# Fitting a minibinder to the sheet of a MORN repeat protein

A tryptophan stands out on the β-sheet of this target, a MORN repeat protein from Rhodobacterales. It shares the site with other aromatic side chains, a methionine and several acidic loops.

The target sequence: MRHFLCAAVAAFAATPLWAGELASGDEITSTISGNTVQGSMADGSAYTEFYDTDGTIKGADYTGAWRVEDDQMCFDYGEEENCWGVAIDGESVTWMNGDTADGTGTVVSGNPNEF

The starting design, a helical minibinder of 91 residues: QSYEDYIDFLDEEELEEVLEEMNKVKSSEGFEEFQIRFLRKMAEKEGISEEELERMLRRIRSGPGSFFESYYRFKARIKFKLEKLRKEKEQ

A model of the two together, with the target as the first chain:
């Protein structure tokens, strides 16, 4: 099966249209709470954020608030709260807006950047 | 690295100007135009190669326009930096 080097995984990077099942709120919480996600939005906006167990988002030079409701993760950076479905595959997360992947990230245990 | 990190090269007056420009943004298309203008200004200010600039511009133009997340996070970073600079002047 060498011919499916599945670098096709590249399919995931090249075709972010996977509409598989989204994580439940409990799965989101267990994956995100107390951990760091390092990733990027589709427009090239890179981020590294620690999601503290008290509902705080901590970045290198900013803070915000997060919470889980209705099987979505919600983010608030001071003006408006926006919520996303979350697809989880191992340590990889994808922020889903309907069938559109608006961002991706890799979960890293704890707060390694000490934000 | 994010193109947003270029705010670290801006002084208080420049950050206030960027924030004012962002406050005029009302749509995903407007935000994309702002991102392009901002990046071109930073490229001239910091000497980014044409090759690197074009790569970053392609990322901006190809994105689905995640207006709320990218816009509000970037705006928060600017506001946080401004508060920090103002506090430093008070001390």
């Amino acid at each position: 099966m060498r011919h499916f080097l599945c670098a096709a995984v590249a399919a995931f990077a090249a075709t972010p249209l996977w509409a598989g099942e989204l994580a439940s709120g409990d799965e989101i919480t267990s994956t995100i709470s107390g951990n760091t996600v390092q990733g990027s939005m589709a427009d090239g906006s890179a981020y590294t954020e620690f999601y503290d167990t008290d509902g705080t988002i901590k970045g290198a030079d900013y803070t915000g608030a997060w919470r889980v409701e209705d099987d979505q993760m919600c983010f608030d950076y001071g003006e408006e709260e926006n919520c996303w479905g979350v697809a989880i595959d191992g340590e990889s997360v994808t922020w889903m807006n309907g069938d559109t992947a608006d961002g991706t990230g890799t979960v890293v245990s704890g707060n390694p950047n000490e934000f | 690295q994010s193109y947003e990190d270029y705010i670290d090269f801006l002084d208080e007056e420049e950050l206030e100007e960027v924030l004012e420009e962002m406050n005029k943004v009302k749509s995903s298309e407007g935000f994309e135009e702002f991102q392009i203008r901002f990046l071109r200004k930073m490229a001239e200010k910091e000497g980014i190669s044409e090759e690197e600039l074009e790569r970053m511009l392609r990322r901006i133009r190809s994105g689905p326009g995640s207006f709320f997340e990218s816009y509000y996070r970037f705006k928060a970073r600017i506001k946080f930096k401004l508060e920090k600079l103002r506090k430093e002047k008070e001390q």

Nothing here is measured in a lab: the structures are predicted, and each effect is judged from the computed interface. Every variant carries mutations in the binder and is compared with the reference, the best design up to that point.

## 1. Positions 2 and 80

Mutating serine 2 to asparagine and phenylalanine 80 to lysine is predicted to be harmful. Near the binder's N-terminus, Asn2 gains a hydrogen bond to the backbone of target Ala46. In helix 5, however, Lys80 only grazes target Asp61 and Tyr62, where the phenyl ring rested. Losing that aromatic contact is the likelier cost, and the starting design remains the reference.

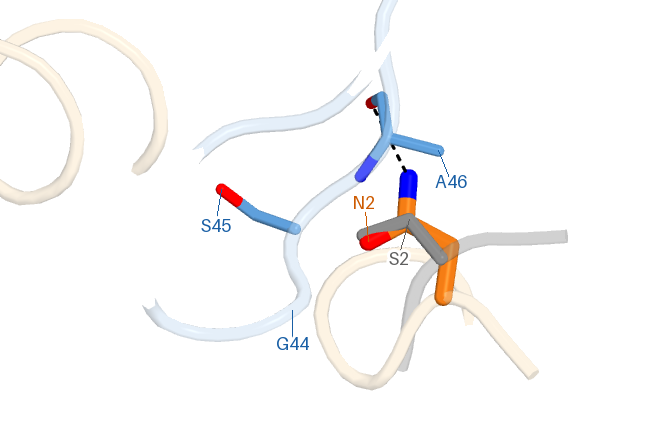
Serine 2 to asparagine beside target Gly44, Ser45 and Ala46, with the old side chain gray, the new one orange and target residues blue. Only one of the repeated predictions is pictured each time, with dashes for its possible hydrogen bonds; the text follows the consensus of the predictions, so the two can differ.

## 2. Positions 68 and 80

The calculation strongly disfavors phenylalanine 68 to arginine with phenylalanine 80 to leucine. In the reference, Phe68, in the loop before helix 5, lies against target Glu80 and Asn82, while Phe80 covers target Asp61 and Tyr62. Without these rings the binder cannot be placed reliably, so neither mutation can be singled out.

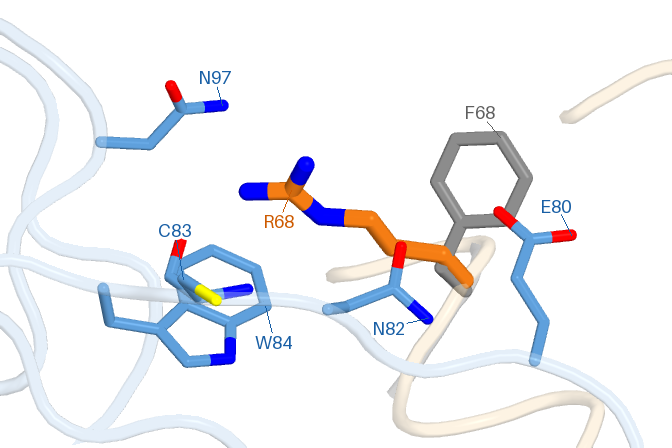
Phenylalanine 68 to arginine, laid onto the earlier design's pose, near target Glu80, Asn82 and Trp84.

## 3. Positions 59 and 73

With arginine 59 to tryptophan and arginine 73 to leucine, predicted affinity falls sharply, and no trustworthy pose emerges. In the reference, Arg59 of helix 4 merely leans on target Gly44. Arg73 of helix 5 sits among target Tyr47, Tyr62 and Tyr77, hydrogen-bonding to the last and forming a salt bridge with target Glu49. Leucine can make neither polar interaction, which probably contributes to the loss.

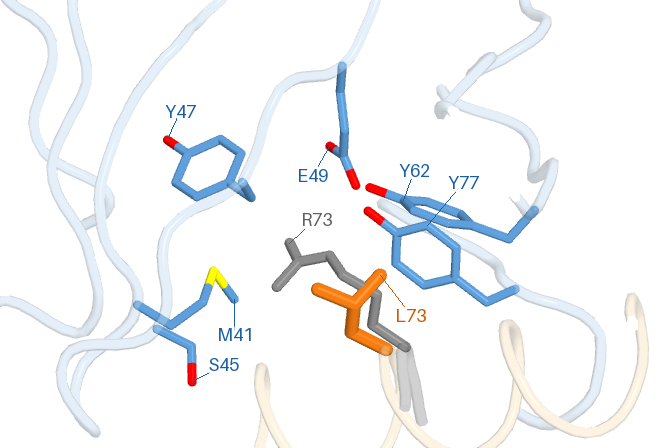
Arginine 73 to leucine among target Tyr47, Glu49, Tyr62 and Tyr77.

## 4. Positions 35 and 77

Glutamine 35 to tyrosine plus arginine 77 to lysine greatly reduces predicted binding. In the reference, Gln35 of helix 3 hydrogen-bonds to target Asp43, and Arg77 of helix 5 pairs with target Asp61 alongside Tyr62. Lysine keeps the charge but lacks the flat guanidinium group, and tyrosine may be too bulky to replace glutamine. The variant's placement is too uncertain to check either idea.

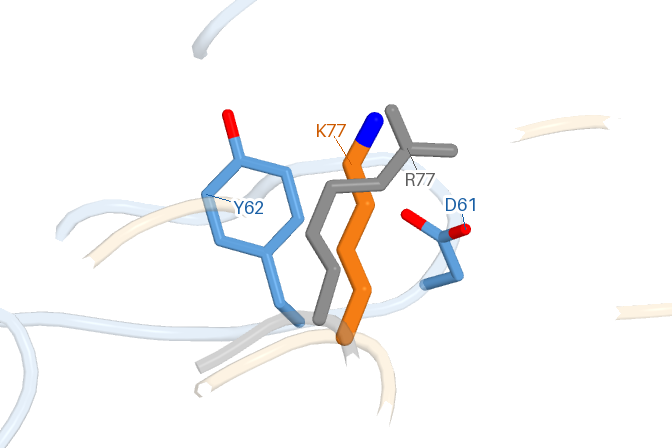
Arginine 77 to lysine next to target Asp61 and Tyr62.

## 5. Positions 3, 69, 77 and 80

Together, tyrosine 3 to aspartate, glutamate 69 to arginine, arginine 77 to tyrosine and phenylalanine 80 to methionine are predicted to be very harmful. Again there is no dependable pose to inspect. Judging from the reference, Asp3 would bring negative charge near target Asp43, and Arg69 would put a long cation against target Met41 and Tyr77. The other mutations remove the salt bridge to target Asp61 and the phenyl ring beside target Tyr62.

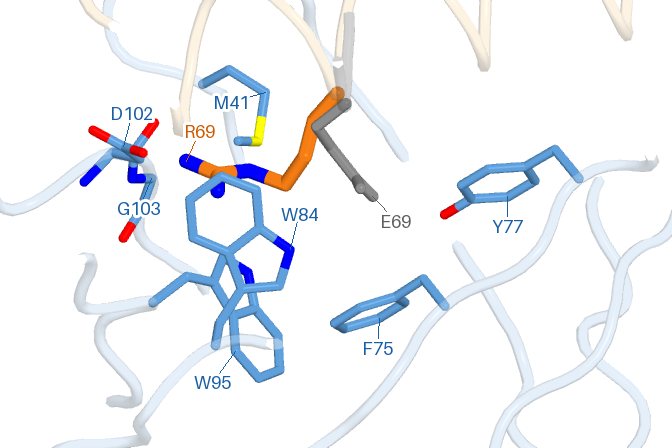
Glutamate 69 to arginine, laid onto the earlier design's pose, near target Met41, Phe75, Tyr77 and Trp84.

## 6. Positions 63 and 66

With glycine 63 to alanine and serine 66 to glycine, predicted affinity rises sharply, and this variant becomes the reference. Both positions lie in the loop before helix 5. Where Gly63 only brushed target Ala42, Ala63 settles against it and neighboring Asp43. Gly66 largely gives up the serine's contact with target Asp102, and binder Glu69 now reaches target Trp84. The added methyl and the relocated flexibility may together seat the loop better.

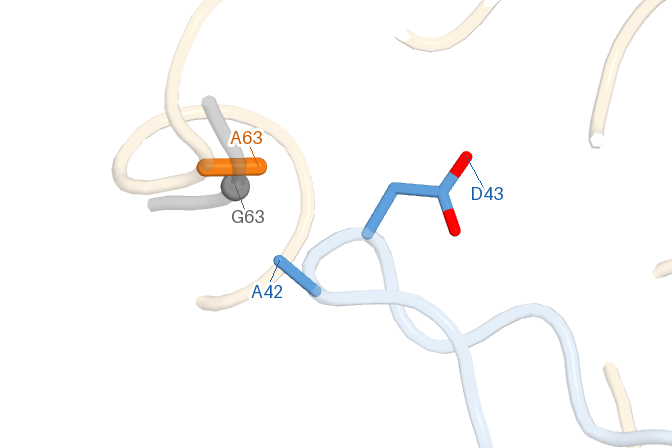
Glycine 63 to alanine beside target Ala42 and Asp43.

## 7. Positions 2 and 59

Serine 2 to aspartate with arginine 59 to lysine is strongly disfavored by the calculation. Asp2 keeps the hydrogen bond to the backbone of target Ala46. Lys59 still meets target Gly44 but lacks the arginine's bond to target Ser40, and target Ser45 switches its hydrogen bond from binder Glu4 to Ser70. These modest changes do not readily explain so large a drop.

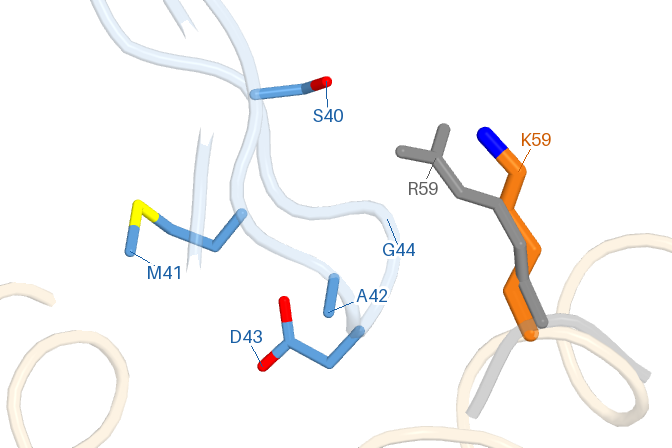
Arginine 59 to lysine along target Ser40 to Gly44.

## 8. Positions 2, 32, 68 and 69

Predicted binding is improved by serine 2 to aspartate, glutamate 32 to lysine, phenylalanine 68 to proline and glutamate 69 to isoleucine, and all are carried forward. At the start of helix 5, Glu69 held a carboxylate against target Met41, Tyr77 and Trp84, close to the like charge of target Glu49. Ile69 gives up a hydrogen bond to that tyrosine but offers hydrocarbon to target Met41, Phe75 and Trp84. Binder Arg73 also recovers its salt bridge to target Glu49, absent in the previous reference.

Pro68 meets target Asn82 and Trp84, whereas Phe68 had by now lost steady contact. Asp2 loses the bond to the backbone of target Ala46, and position 32 stays off the interface. Isoleucine is the most persuasive contributor, although it is not tested alone.

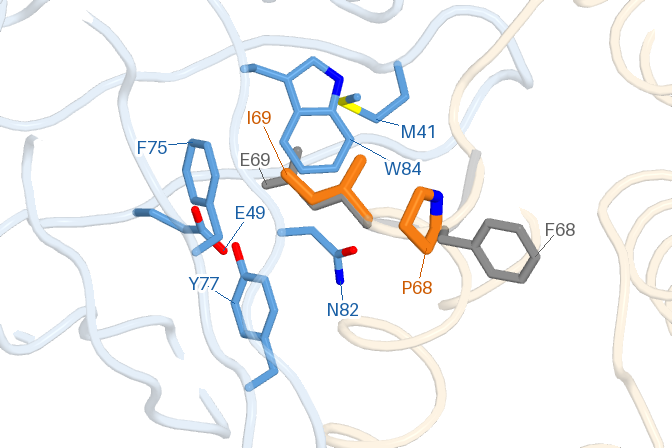
Glutamate 69 to isoleucine and phenylalanine 68 to proline, with target Met41, Glu49, Phe75, Tyr77, Asn82 and Trp84.

## 9. Positions 64 and 66

Proline 64 to glutamine with glycine 66 to tyrosine lowers predicted affinity. Gln64 loosens the proline's hold on target Ala42 and Thr100. Tyr66 gains contact with target Ala42 and Asp43, but binder Ser70 and Glu4 lose their hydrogen bonds to target Asp43 and Ser45, respectively. The loop's shape may depend on its proline and glycine.

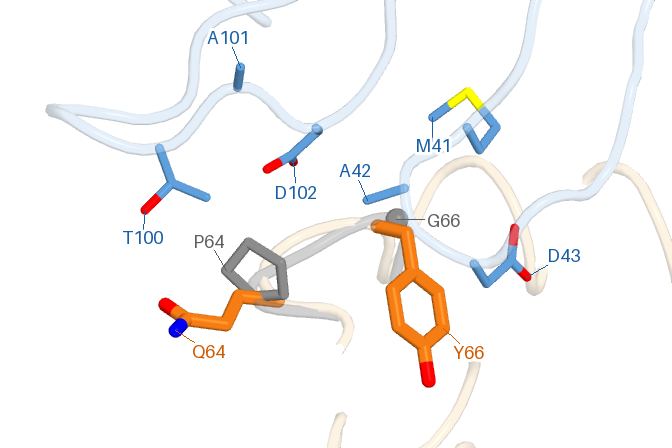
Glycine 66 to tyrosine and proline 64 to glutamine, near target Ala42, Asp43, Thr100 and Asp102.

## 10. Positions 31 and 67

Changing phenylalanine 31 to leucine and phenylalanine 67 to isoleucine is predicted to be very harmful. Both rings are marginal to the interface, Phe31 near target Asp43 and Phe67 near target Trp84 and Asp102, and their replacements add nothing there. Elsewhere, binder Pro68 leaves target Asn82 and Trp84, while binder Tyr3 and Ile69 gain contacts. The interface gives no clear explanation; perhaps the rings support the binder's own fold.

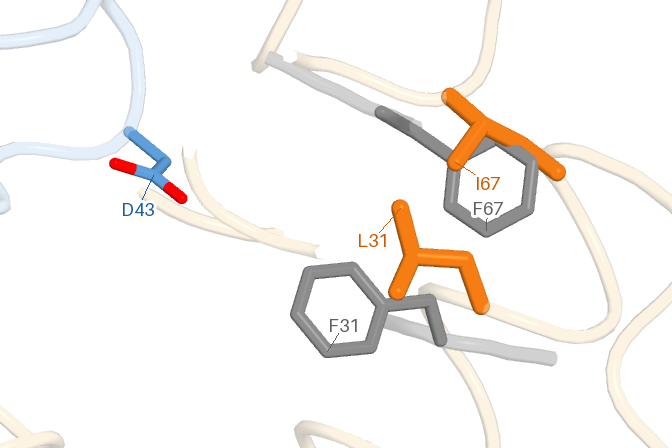
Phenylalanine 67 to isoleucine and phenylalanine 31 to leucine, with target Asp43.

## 11. Positions 35 and 73

Predicted binding is much reduced by glutamine 35 to phenylalanine with arginine 73 to leucine. Phe35 loses the hydrogen bond to target Asp43 and finds no other partner. Leu73 still touches target Tyr62 but abandons Tyr47, Tyr77 and the salt bridge to Glu49. As in variant 3, this suggests that a tyrosine-lined site containing an acid suits arginine better than a short hydrocarbon.

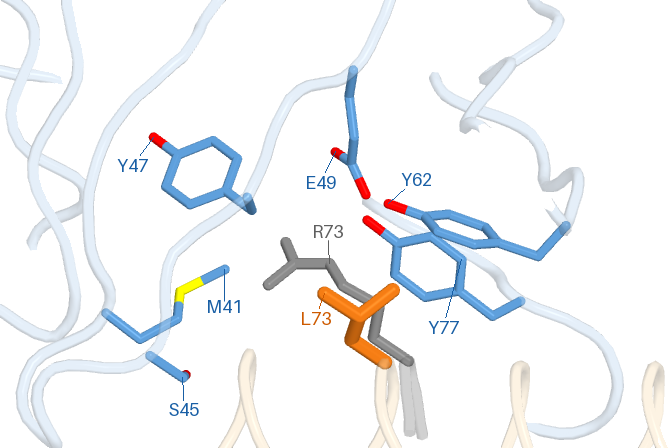
Arginine 73 to leucine, with target Tyr47, Glu49, Tyr62 and Tyr77.

## 12. Positions 60 and 66

The calculation heavily disfavors isoleucine 60 to histidine with glycine 66 to lysine. Both old residues only skimmed the target. His60, in helix 4, now bonds to the backbone of target Asp43, and Lys66 to that of target Cys83. The binder shifts, however, and its Ala63 and Pro68 lose contact with target Asp43 and Asn82, respectively. The new bonds seem to come at the expense of the overall fit.

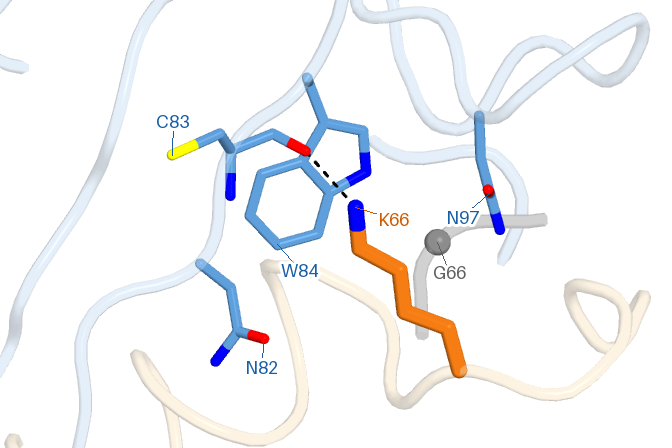
Glycine 66 to lysine, with the old binder laid onto the new pose, near target Asn82, Cys83, Trp84 and Asn97.

## 13. Positions 59 and 67

Arginine 59 to lysine with phenylalanine 67 to tryptophan is predicted to be harmful. Lys59 rests on target Gly44, which the arginine only skims in this reference. Trp67 stays as peripheral to target Trp84 and Asp102 as the smaller ring was. The contacts do not account for the decline.

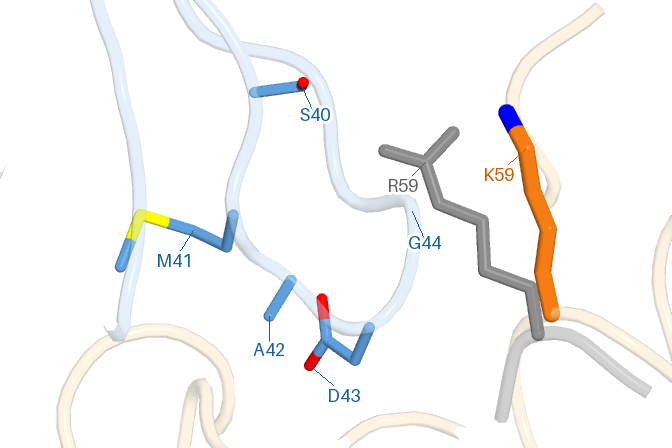
Arginine 59 to lysine near target Ala42, Asp43 and Gly44.

## 14. Positions 25 and 59

Valine 25 to isoleucine with arginine 59 to lysine is predicted to be helpful, giving a new reference. Lys59 again meets target Gly44, while loop position 25 has no lasting target contact before or after. Binder Tyr3 gains a hydrogen bond to target Asp43, Ile69 reaches target Trp95 and Ser70 meets target Met41, although Pro68 eases away from target Asn82 and Trp84. Since Lys59 also appears in disfavored variants, Ile25 may be acting indirectly, through the binder's own packing.

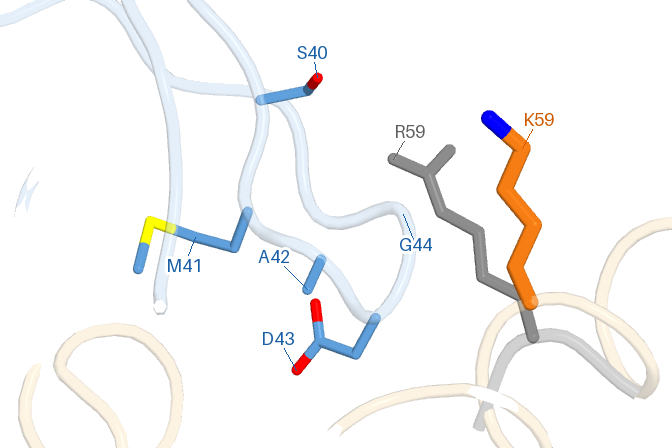
Arginine 59 to lysine beside the target segment from Ser40 to Gly44.

## 15. Positions 69 and 70

Predicted affinity falls steeply with isoleucine 69 to threonine and serine 70 to leucine. Ile69 spanned target Met41, Phe75, Tyr77, Trp84 and Trp95, of which the smaller, polar threonine keeps only Trp84. Leu70 stays against target Met41 but cannot replace the serine's hydrogen bond to target Asp43. Each position appears to receive a polarity that its surroundings do not suit.

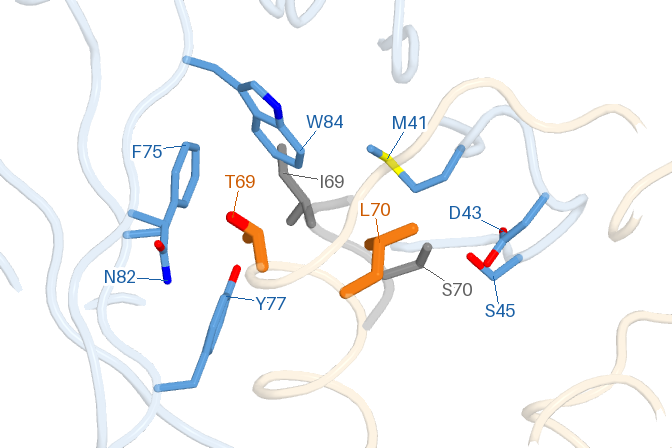
Isoleucine 69 to threonine and serine 70 to leucine, with target Met41, Asp43, Phe75, Tyr77 and Trp84.

## 16. Positions 68 and 70

Proline 68 to asparagine with serine 70 to lysine is strongly disfavored by the calculation. Asn68, like the proline, hardly engages the target. Lys70 gains a salt bridge to target Asp43 and a hydrogen bond to target Ser45, but binder Tyr3 and Glu4 lose their bonds to those same residues. The long lysine may displace helix 1 from its partners, and removing proline may slacken the loop.

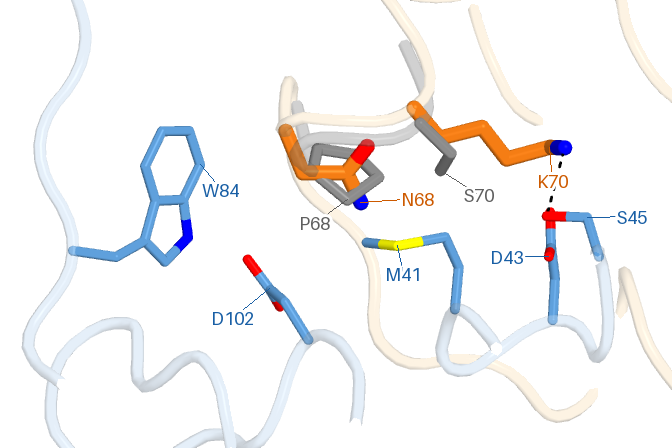
Serine 70 to lysine and proline 68 to asparagine, near target Met41, Asp43, Ser45 and Trp84.

## 17. Positions 64, 68, 80 and 88

Combining proline 64 to serine, proline 68 to tyrosine, phenylalanine 80 to lysine and glutamate 88 to lysine greatly reduces predicted binding. Tyr68 gains contact with target Trp84, but Ser64 scarcely reaches target Thr100, where the proline sat. Lys80 fails to replace the ring against target Tyr62 and Thr63, echoing variant 1, and position 88 remains off the interface. A looser loop and the missing ring are both plausible causes.

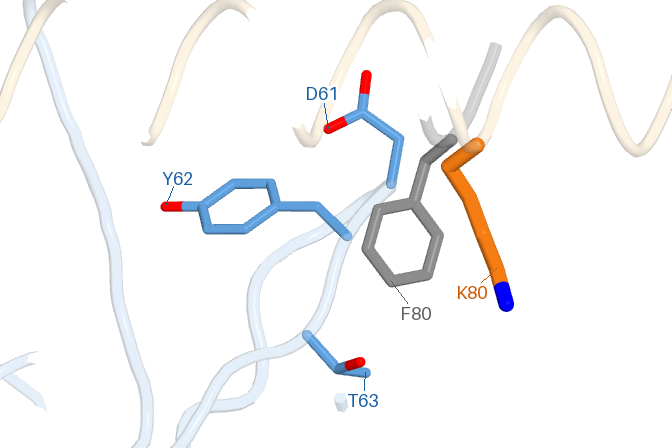
Phenylalanine 80 to lysine beside target Asp61, Tyr62 and Thr63.

## The resulting design and what the target wants

Variant 14 is the best design overall, with a confidently modelled interface and predicted binding far better than at the start. It keeps Ala63 and Gly66 from variant 6 and Asp2, Lys32, Pro68 and Ile69 from variant 8, and adds Ile25 and Lys59.

Its sequence: QDYEDYIDFLDEEELEEVLEEMNKIKSSEGFKEFQIRFLRKMAEKEGISEEELERMLRKIRSAPGGFPISYYRFKARIKFKLEKLRKEKEQ

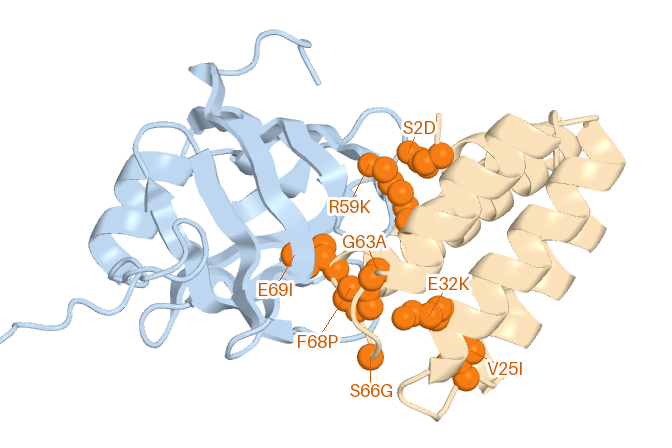
The whole final complex, with the target pale blue, the binder pale orange and side chains that differ from the start as orange spheres.

The predictions favor an interface carried by the binder's helix 5. Position 69 calls for a hydrophobe such as isoleucine against target Met41, Phe75, Tyr77, Trp84 and Trp95. Position 70 suits a small hydrogen-bond donor to target Asp43. Arginine is favored at 73, between the target's tyrosines and Glu49, and at 77, beside target Asp61, as is a phenyl ring at 80 against target Tyr62. Binder Tyr72 bonds to target Glu80 and Asn82, and binder Lys75 and Lys79 pair with target Glu79, though none of these positions is varied.

Around that helix, the calculation prefers a loop with Ala63, Pro64, Gly66, Phe67 and Pro68, along with hydrogen bonds from binder Tyr3 and Gln35 to target Asp43 and from binder Glu4 to target Ser45. It disfavors variants with charged or polar residues at 69, bulky ones at 66 or 70, or replacements for the anchoring arginines and the phenylalanines at 31, 67 and 80. Because every variant combines mutations, these preferences remain inferences. Across them, the predictions tend to favor preserving the existing network over adding a contact that displaces it.